The target is a PIN domain-containing protein from Bacillota, and the binder is a designed protein of 87 residues.

Target sequence: MNVRIIDTSVLVNILDIPNMNQNHKEAIDEFKKLIESNQDTLILPLATIIETGNHIAHISDGNIRRQKAELFAKYLEKTAKGEAPWEYYCRELDKDDLLAMANEFPNCATRETGIGDMSIIRAYEKYKAEIPAIGNIMIWSFDGHLQGYNEELTLPTRRRNR

Starting binder sequence, the first parent sequence: SYEKALKELKKIYKKVEDWLENNHDDLDLLEDIISDMKDLKKKYPKYYNARSVAKRFIREGKKYIEEDSDDDQELYALKDHMKYLIQ

This is the structural model for those sequences.
């Protein structure tokens, strides 16, 4: 099983958000491949939802802003109903996560890694821990600082006892 | 409804868990679980995540039977994925 954590840079490209859509064709082509192959589990973290919603609310053209807001509302509804081709993940931040982020954020911020990106990285780490038999896990992102989160995970194969 | 689909998936999950832990050599039981997954997919085609897990389990379960495979890593991953979905 392969897992991809969807970053904001990918979702805004899938939704074709003005001025954030430079990779729209690549994002759509890859998205279609992933759905068709059915080898990947796509995970939508809360931080990606929040950041995408904030970007949509700041679209300067009022007609496009409404159009994209309505499209995004459809995706949120489908996500809640289990009809979207991804799973939402809302277990990103507990007390231990806050303590880890407090320890890590000064260095991350110096490298220009924002709190939203840290939340997505925490979702990656927690999902990896919850499903130890995953073959591969990655953050799906167009941002270079997130593209390093790609790991192959292998457990010893358990054989049939015959 | 999605909740109804997940309740049925939870029943199948318990069979998968029992098969992997206690009955790993019982291929007839695995075929019964595959049949349950086909029925789930047919009854609830609208719910992508439940349908996707069912499709993968059918594919990997058949592969396990037909290839006389030693590799059950994907079946364990699907078990854990089902557990995540039904919570």
């Amino acid at each position: 099983m392969n897992v991809r954590i969807i970053d904001t840079s990918v979702l805004v490209n899938i939704l074709d958000i003005p001025n954030m859509n430079q990779n729209h064709k690549e994002a759509i082509d890859e998205f279609k491949k992933l759905i068709e192959s059915n080898q990947d589990t796509l995970i939508l973290p809360l931080a990606t939802i929040i950041e995408t919603g904030n970007h949509i609310a700041h679209i300067s053209d009022g007609n496009i802003r409404r159009q994209k807001a309505e499209l995004f509302a459809k995706y949120l509804e489908k996500t809640a109903k289990g009809e979207a081709p991804w799973e939402y993940y809302c277990r990103e931040l507990d007390k231990d996560d806050l303590l880890a982020m407090a320890n890590e954020f000064p260095n991350c911020a110096t490298r220009e890694t924002g709190i939203g990106d840290m939340s997505i990285i925490r979702a990656y780490e927690k999902y990896k821990a919850e499903i130890p038999a995953i073959g591969n896990i990655m953050i799906w992102s167009f941002d270079g600082h997130l593209q390093g989160y790609n790991e192959e995970l292998t457990l010893p194969t358990r054989r049939r006892n015959r | 409804s999605y909740e109804k689909a997940l309740k049925e998936l939870k029943k199948i999950y318990k069979k998968v868990e029992d098969w992997l832990e206690n009955n790993h050599d019982d291929l007839d039981l695995l075929e019964d679980i595959i049949s349950d997954m086909k029925d789930l997919k047919k009854k609830y085609p609208k719910y992508y995540n439940a349908r996707s897990v069912a499709k993968r389990f059918i594919r990997e379960g058949k592969k396990y039977i037909e290839e006389d495979s030693d590799d059950d890593q994907e079946l364990y991953a699907l078990k854990d994925h089902m557990k995540y979905l039904i919570q």

Every structure and every verdict below comes from a computer model's prediction, not from an assay, so whether any of these designs really binds is unknown.

Would you keep the Q73L + A77V mutant or drop it? Both positions lie on the binder's helix 4. In the parent sequence, Q73 hydrogen-bonds to the backbone of the target's A133, and A77 packs against the target's M1 and A133.

Drop it; binding is predicted to suffer, and the starting sequence remains the parent. L73 rests on the target's L155 and R158 instead, while V77 keeps A77's contacts. Nearby, E74, D80 and Y84 each lose a target contact, which suggests that the two substitutions together disturb how helix 4 sits. Which one matters more can't be told.

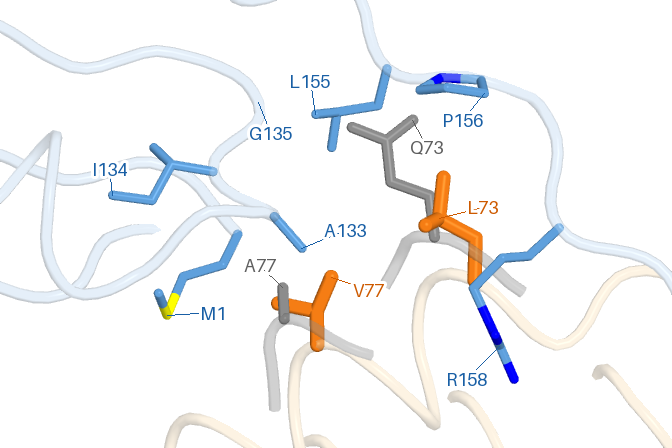
Q73L and A77V with the target's M1, A133, L155 and R158; the old side chains are gray, the new ones orange and the target's residues blue. These views use one predicted model apiece and draw its polar contacts as dashes; the text goes by what most predictions agree on, which may be fewer bonds.

Would the H24P mutant bind the target less well than the parent sequence? H24 is in a binder loop, where it packs against the target's R160.

No, about as well, by prediction; the parent sequence stays as it was. P24 still packs against R160. Histidine's ring seems to offer this arginine little that proline can't replace.

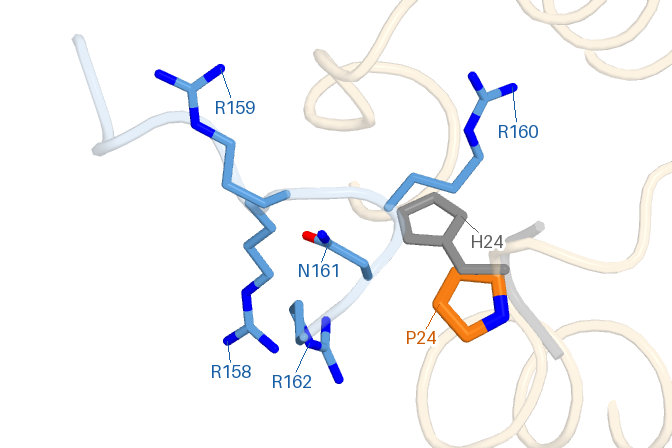
H24P beside the target's R158, R159, R160, N161 and R162.

What would you expect H24P + R56K to do to the strength of binding, if anything? H24 is the loop residue just discussed. R56, on helix 3, packs against the target's N38 and hydrogen-bonds to the side chains of N38 and T41 and to the backbone of N38 and D40.

Probably strengthen it: the model ranks this mutant better, and it becomes the parent sequence. P24 now only grazes R160. K56 keeps its packing on N38 and its bond to D40's backbone but gives up the others, while the binder's N49 gains a backbone-to-backbone hydrogen bond with the target's G82. Since H24P alone changes nothing, R56K probably matters here, at least in combination. Fewer hydrogen bonds at position 56 don't explain a gain; the new bond at N49 may contribute.

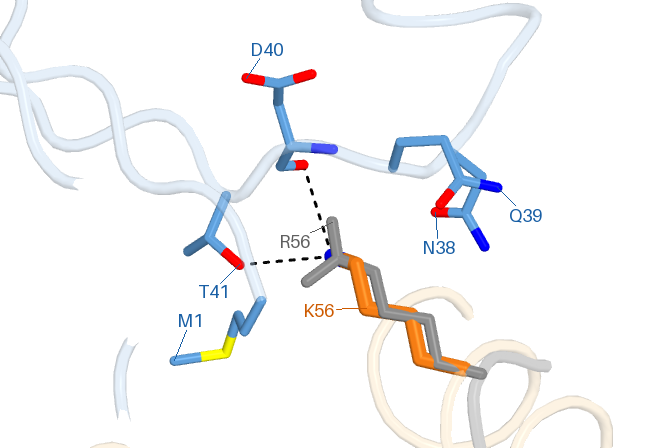
R56K beside the target's M1, N38, Q39, D40 and T41.

How does the K55D substitution alter the interaction between the binder and the target? K55, also on helix 3, packs against the target's N38.

By prediction, it leaves the interaction unaltered, and the parent sequence stands. D55 scarcely reaches N38. The side chain's charge is reversed, but N38 is neutral, so there is probably no strong charge pairing to lose.

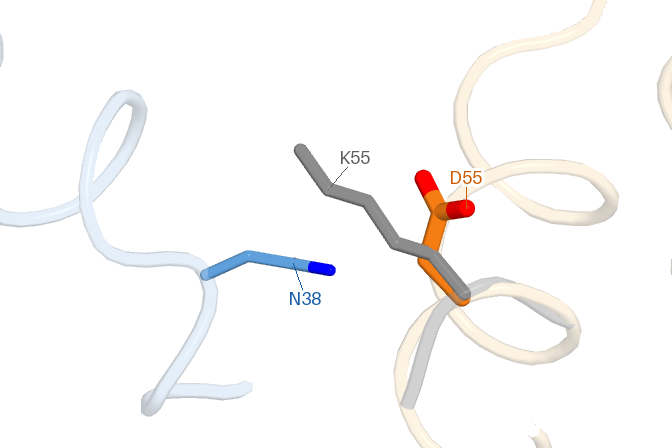
K55D beside the target's N38.

Better, worse or tie: which tag fits the Y76R mutant? Y76 is on helix 4 and packs against the target's R158.

Tie, as modelled; the parent sequence is kept. R76 leaves R158 and makes only slight contact with the target's A133 and L155. Two positive charges would repel if held close, but here the new arginine is not resting on R158, and the tyrosine's packing there seems to be dispensable.

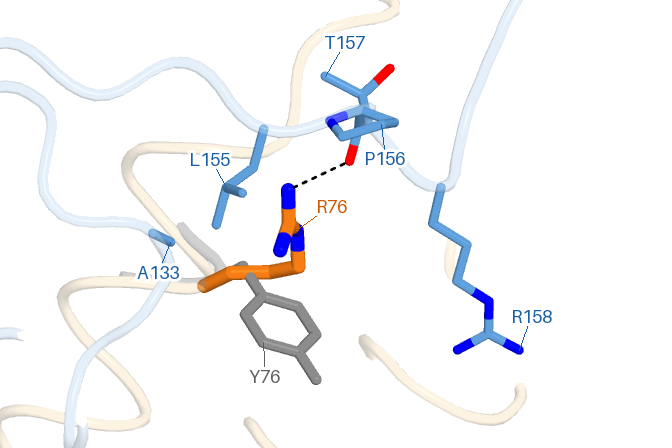
Y76R beside the target's A133, L155, P156, T157 and R158.

Where does the Y84L mutant stand relative to the parent sequence in binding the target? Y84, near the end of helix 4, hydrogen-bonds to the backbone of the target's Y88 and packs against the target's Y89 and Y127.

Ahead of it, the model predicts, so Y84L is carried forward into a new parent sequence. L84 packs against the target's Y127, E130 and I131. A greasy side chain probably suits the surface offered by Y127 and I131, enough to outweigh the lost hydrogen bond.

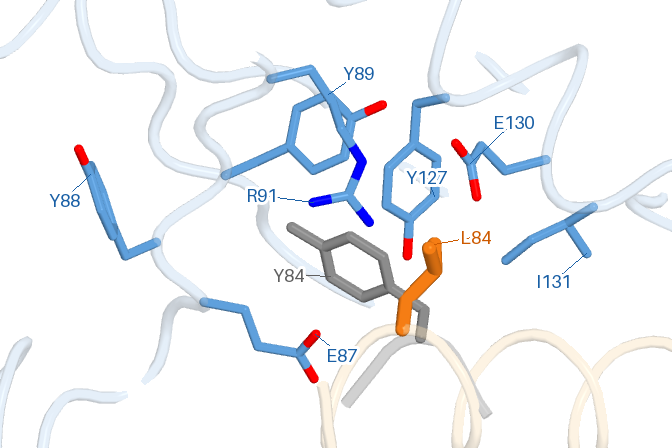
Y84L beside the target's Y88, Y89, Y127, E130 and I131.

Would you keep the N49K + Y64F mutant or drop it? Both residues are on helix 3. N49 packs against the target's G82 and E87, shares a backbone-to-backbone hydrogen bond with G82, and uses its side chain to hydrogen-bond to the backbone of W86. Y64 makes only slight contact with the target's R160.

Drop it; predicted binding suffers badly, and the parent sequence is unchanged. K49 keeps the contacts with G82 and E87 but loses the bond to W86's backbone. F64 packs against the target's R159, and the binder's Q87 loses its hydrogen bond to R91. The missing W86 bond is a plausible cause, though the paired substitutions leave this unproven.

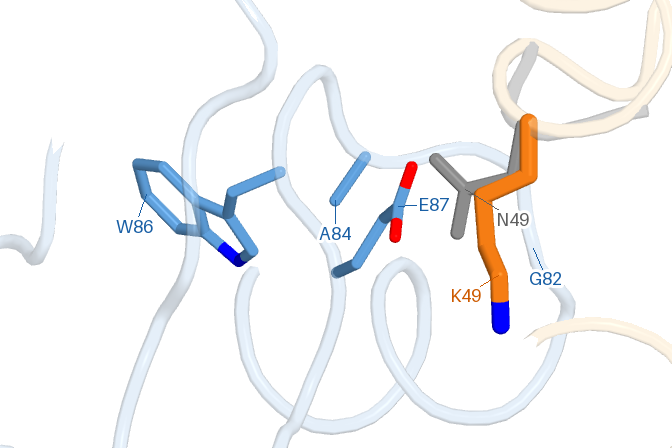
N49K beside the target's G82, A84, W86 and E87.

Would the E21D mutant bind the target less well than the parent sequence? E21 is on helix 1, with no more than a light touch on the target's R158.

No, about as well, according to the model; the parent sequence holds. D21 has no steady target contact. The negative charge remains, on a shorter side chain, and there was little contact to lose.

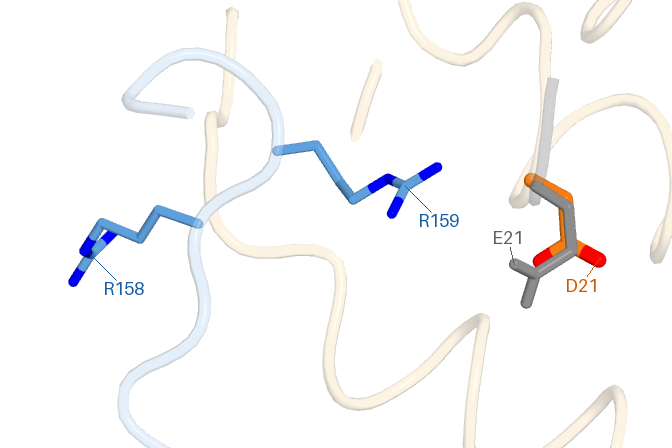
E21D beside the target's R158 and R159.

What would you expect E74D to do to the strength of binding, if anything? E74, on helix 4, hydrogen-bonds to the backbone of the target's M1.

Probably nothing; the prediction is level, and the parent sequence carries on. D74 makes the same bond. Both side chains are acids, so the shorter one can apparently do the same job. Elsewhere, K56 trades a hydrogen bond to the target's T41 for one to N38, and D25 gains one to the backbone of R162.

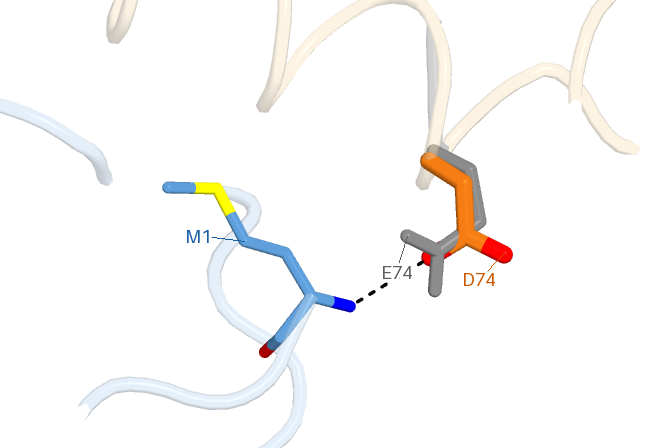
E74D beside the target's M1.

How does the D70E substitution alter the interaction between the binder and the target? D70 is in the loop before helix 4 and lightly touches the target's R158, R159 and R160.

It leaves the interaction unaltered, as computed, and the parent sequence stays. E70 does form a salt bridge with R159. Water can also satisfy such charges, which may be why the extra pairing brings no visible gain.

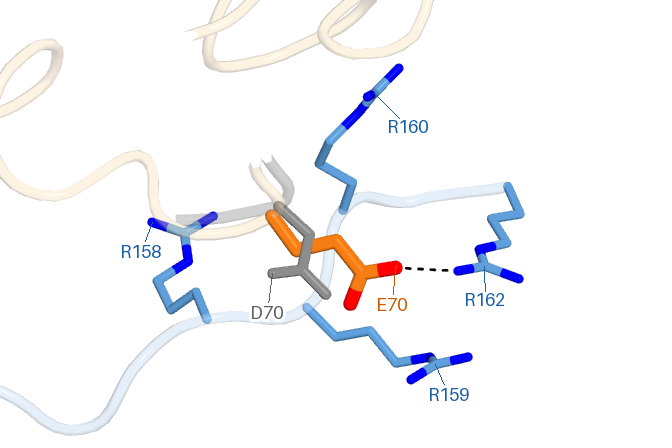
D70E beside the target's R158, R159, R160 and R162.

Better, worse or tie: which tag fits the L27P mutant? L27 is on helix 2 and has no steady contact with the target.

Tie, by prediction; the parent sequence remains. P27 has no steady contact either, so the interface itself has little reason to respond.

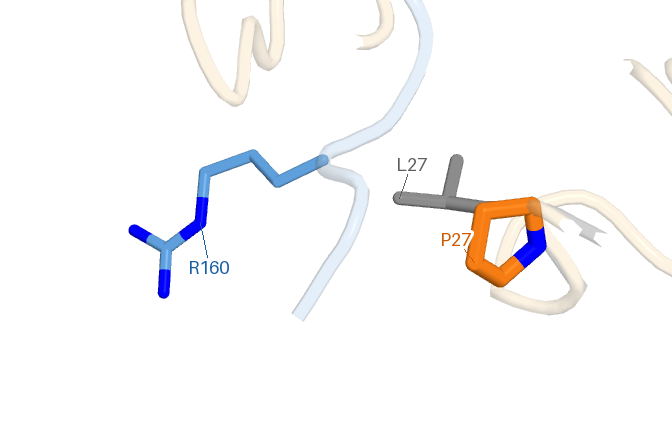
L27P and the target's R160.

Where does the D25E + D72E mutant stand relative to the parent sequence in binding the target? Both are loop residues. D25 brushes the target's R160 and N161, while D72 packs against R158.

Level with it, the model says, and the parent sequence is retained. E25 still brushes R160, and E72 makes only slight contact with R158. Both substitutions preserve the negative charge facing the target's arginines, which may be what counts here.

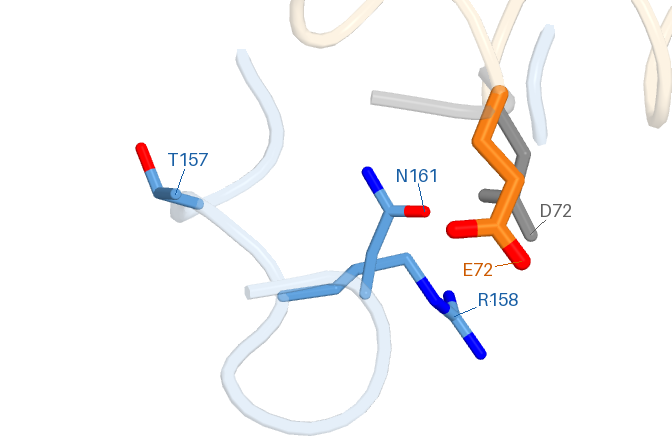
D72E beside the target's T157, R158 and N161.

Would you keep the D68E + Q73S mutant or drop it? D68, in a loop, packs against the target's R162. Q73, at the start of helix 4, packs against A133 and hydrogen-bonds to its backbone.

Either way; predicted binding doesn't shift, so the parent sequence is left alone. E68 now lightly touches R160, and S73 lightly touches A133 without the hydrogen bond. Serine is small and polar, so it probably fits without strain. The result also suggests that losing this bond need not be costly, and so may not explain the poor showing of Q73L + A77V.

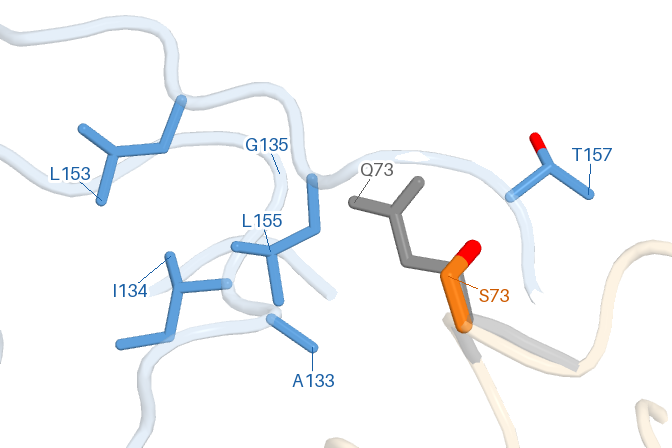
Q73S beside the target's A133, I134, G135, L153 and L155.

Would the N49R + L85Y mutant bind the target less well than the parent sequence? N49 makes the contacts with G82, W86 and E87 described earlier. L85, near the end of helix 4, packs against the target's E87.

Yes, far less well, by prediction; the parent sequence survives. R49 keeps its contacts with G82 and adds a salt bridge with E87, but again the bond to W86's backbone is gone. Y85 still packs against E87. As with N49K + Y64F, a long, charged side chain replaces asparagine, and its loss is the likeliest common thread, though neither mutant tests position 49 alone.

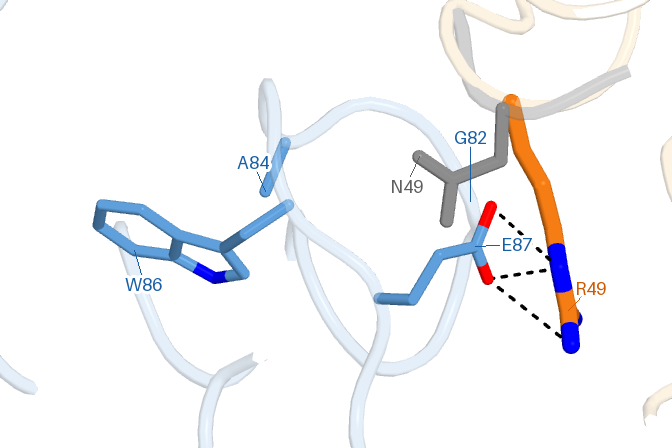
N49R beside the target's G82, A84, W86 and E87.

What would you expect Q87W to do to the strength of binding, if anything? Q87 is the binder's last residue, and it hydrogen-bonds to the target's R91.

Probably nothing; the model sees no real change, and the parent sequence persists. W87 has no steady target contact. The lost hydrogen bond, at the very end of the chain, seems to carry little weight.

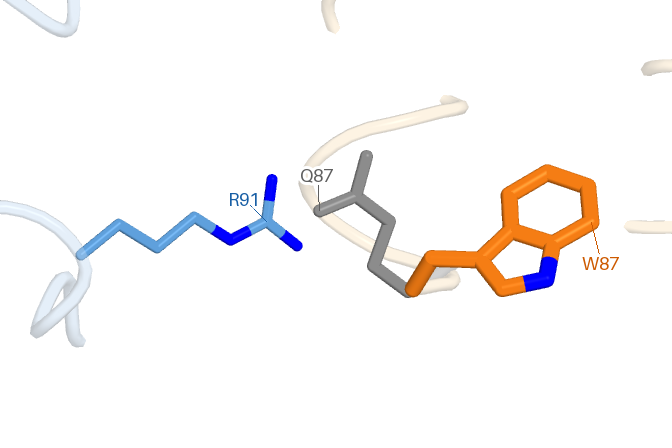
Q87W beside the target's R91.

How does the L84E substitution alter the interaction between the binder and the target? L84 packs against the target's Y127, E130 and I131.

The interaction is diminished, by prediction, and the parent sequence is kept. E84 packs against Y89 and Y127 and forms a salt bridge with R91, but it loses I131 and sits near the like charge of E130. That repulsion, with the loss of greasy packing, probably outweighs the new salt bridge.

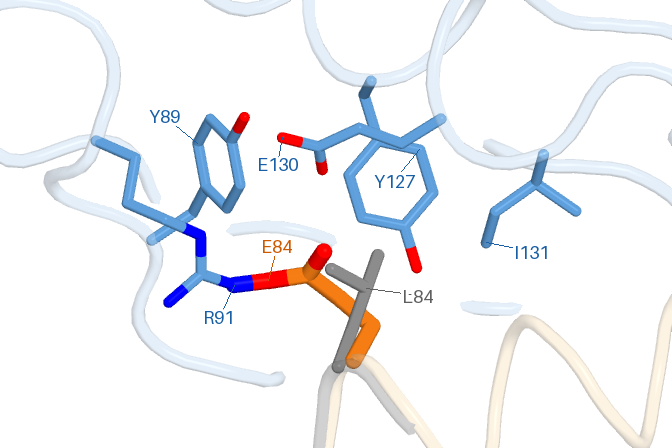
L84E beside the target's Y89, R91, Y127, E130 and I131.

The overall best is therefore the parent sequence that came through this last comparison. It carries H24P + R56K + Y84L and is predicted to bind far better than the starting sequence.

Final binder sequence: SYEKALKELKKIYKKVEDWLENNPDDLDLLEDIISDMKDLKKKYPKYYNARSVAKKFIREGKKYIEEDSDDDQELYALKDHMKLLIQ

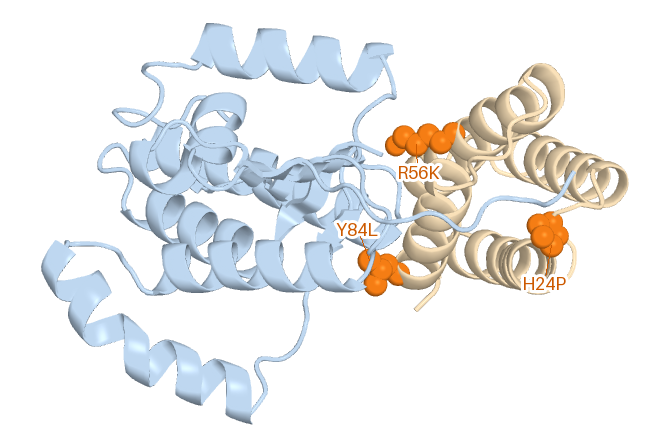
The whole final complex, with the target pale blue, the binder pale orange and the side chains that differ from the start shown as orange spheres.

So what does this target want from a binder? The predictions favor a greasy side chain at position 84, set against the target's Y127 and I131: leucine outranks tyrosine there, and glutamate, close to the target's E130, loses ground. At position 49 they favor keeping asparagine, whose side chain bonds to W86's backbone. Lysine and arginine both accompany severe losses, although always with a second substitution. At position 56, lysine looks preferable to arginine, a lesson learned only alongside H24P.

On helix 4, position 74 wants an acid that can bond to M1's backbone, and glutamate and aspartate serve equally. Position 73 appears to tolerate serine, while leucine there, combined with valine at 77, is best avoided. The loop acids facing the target's arginines at R158 to R162 can swap aspartate for glutamate freely, but no trial removes their charge, so its value is untested. Positions 24, 27, 55, 76 and 87 look forgiving of the substitutions tried. Y48 and H81 also make several contacts in the final model, but neither was varied, so their importance remains a guess.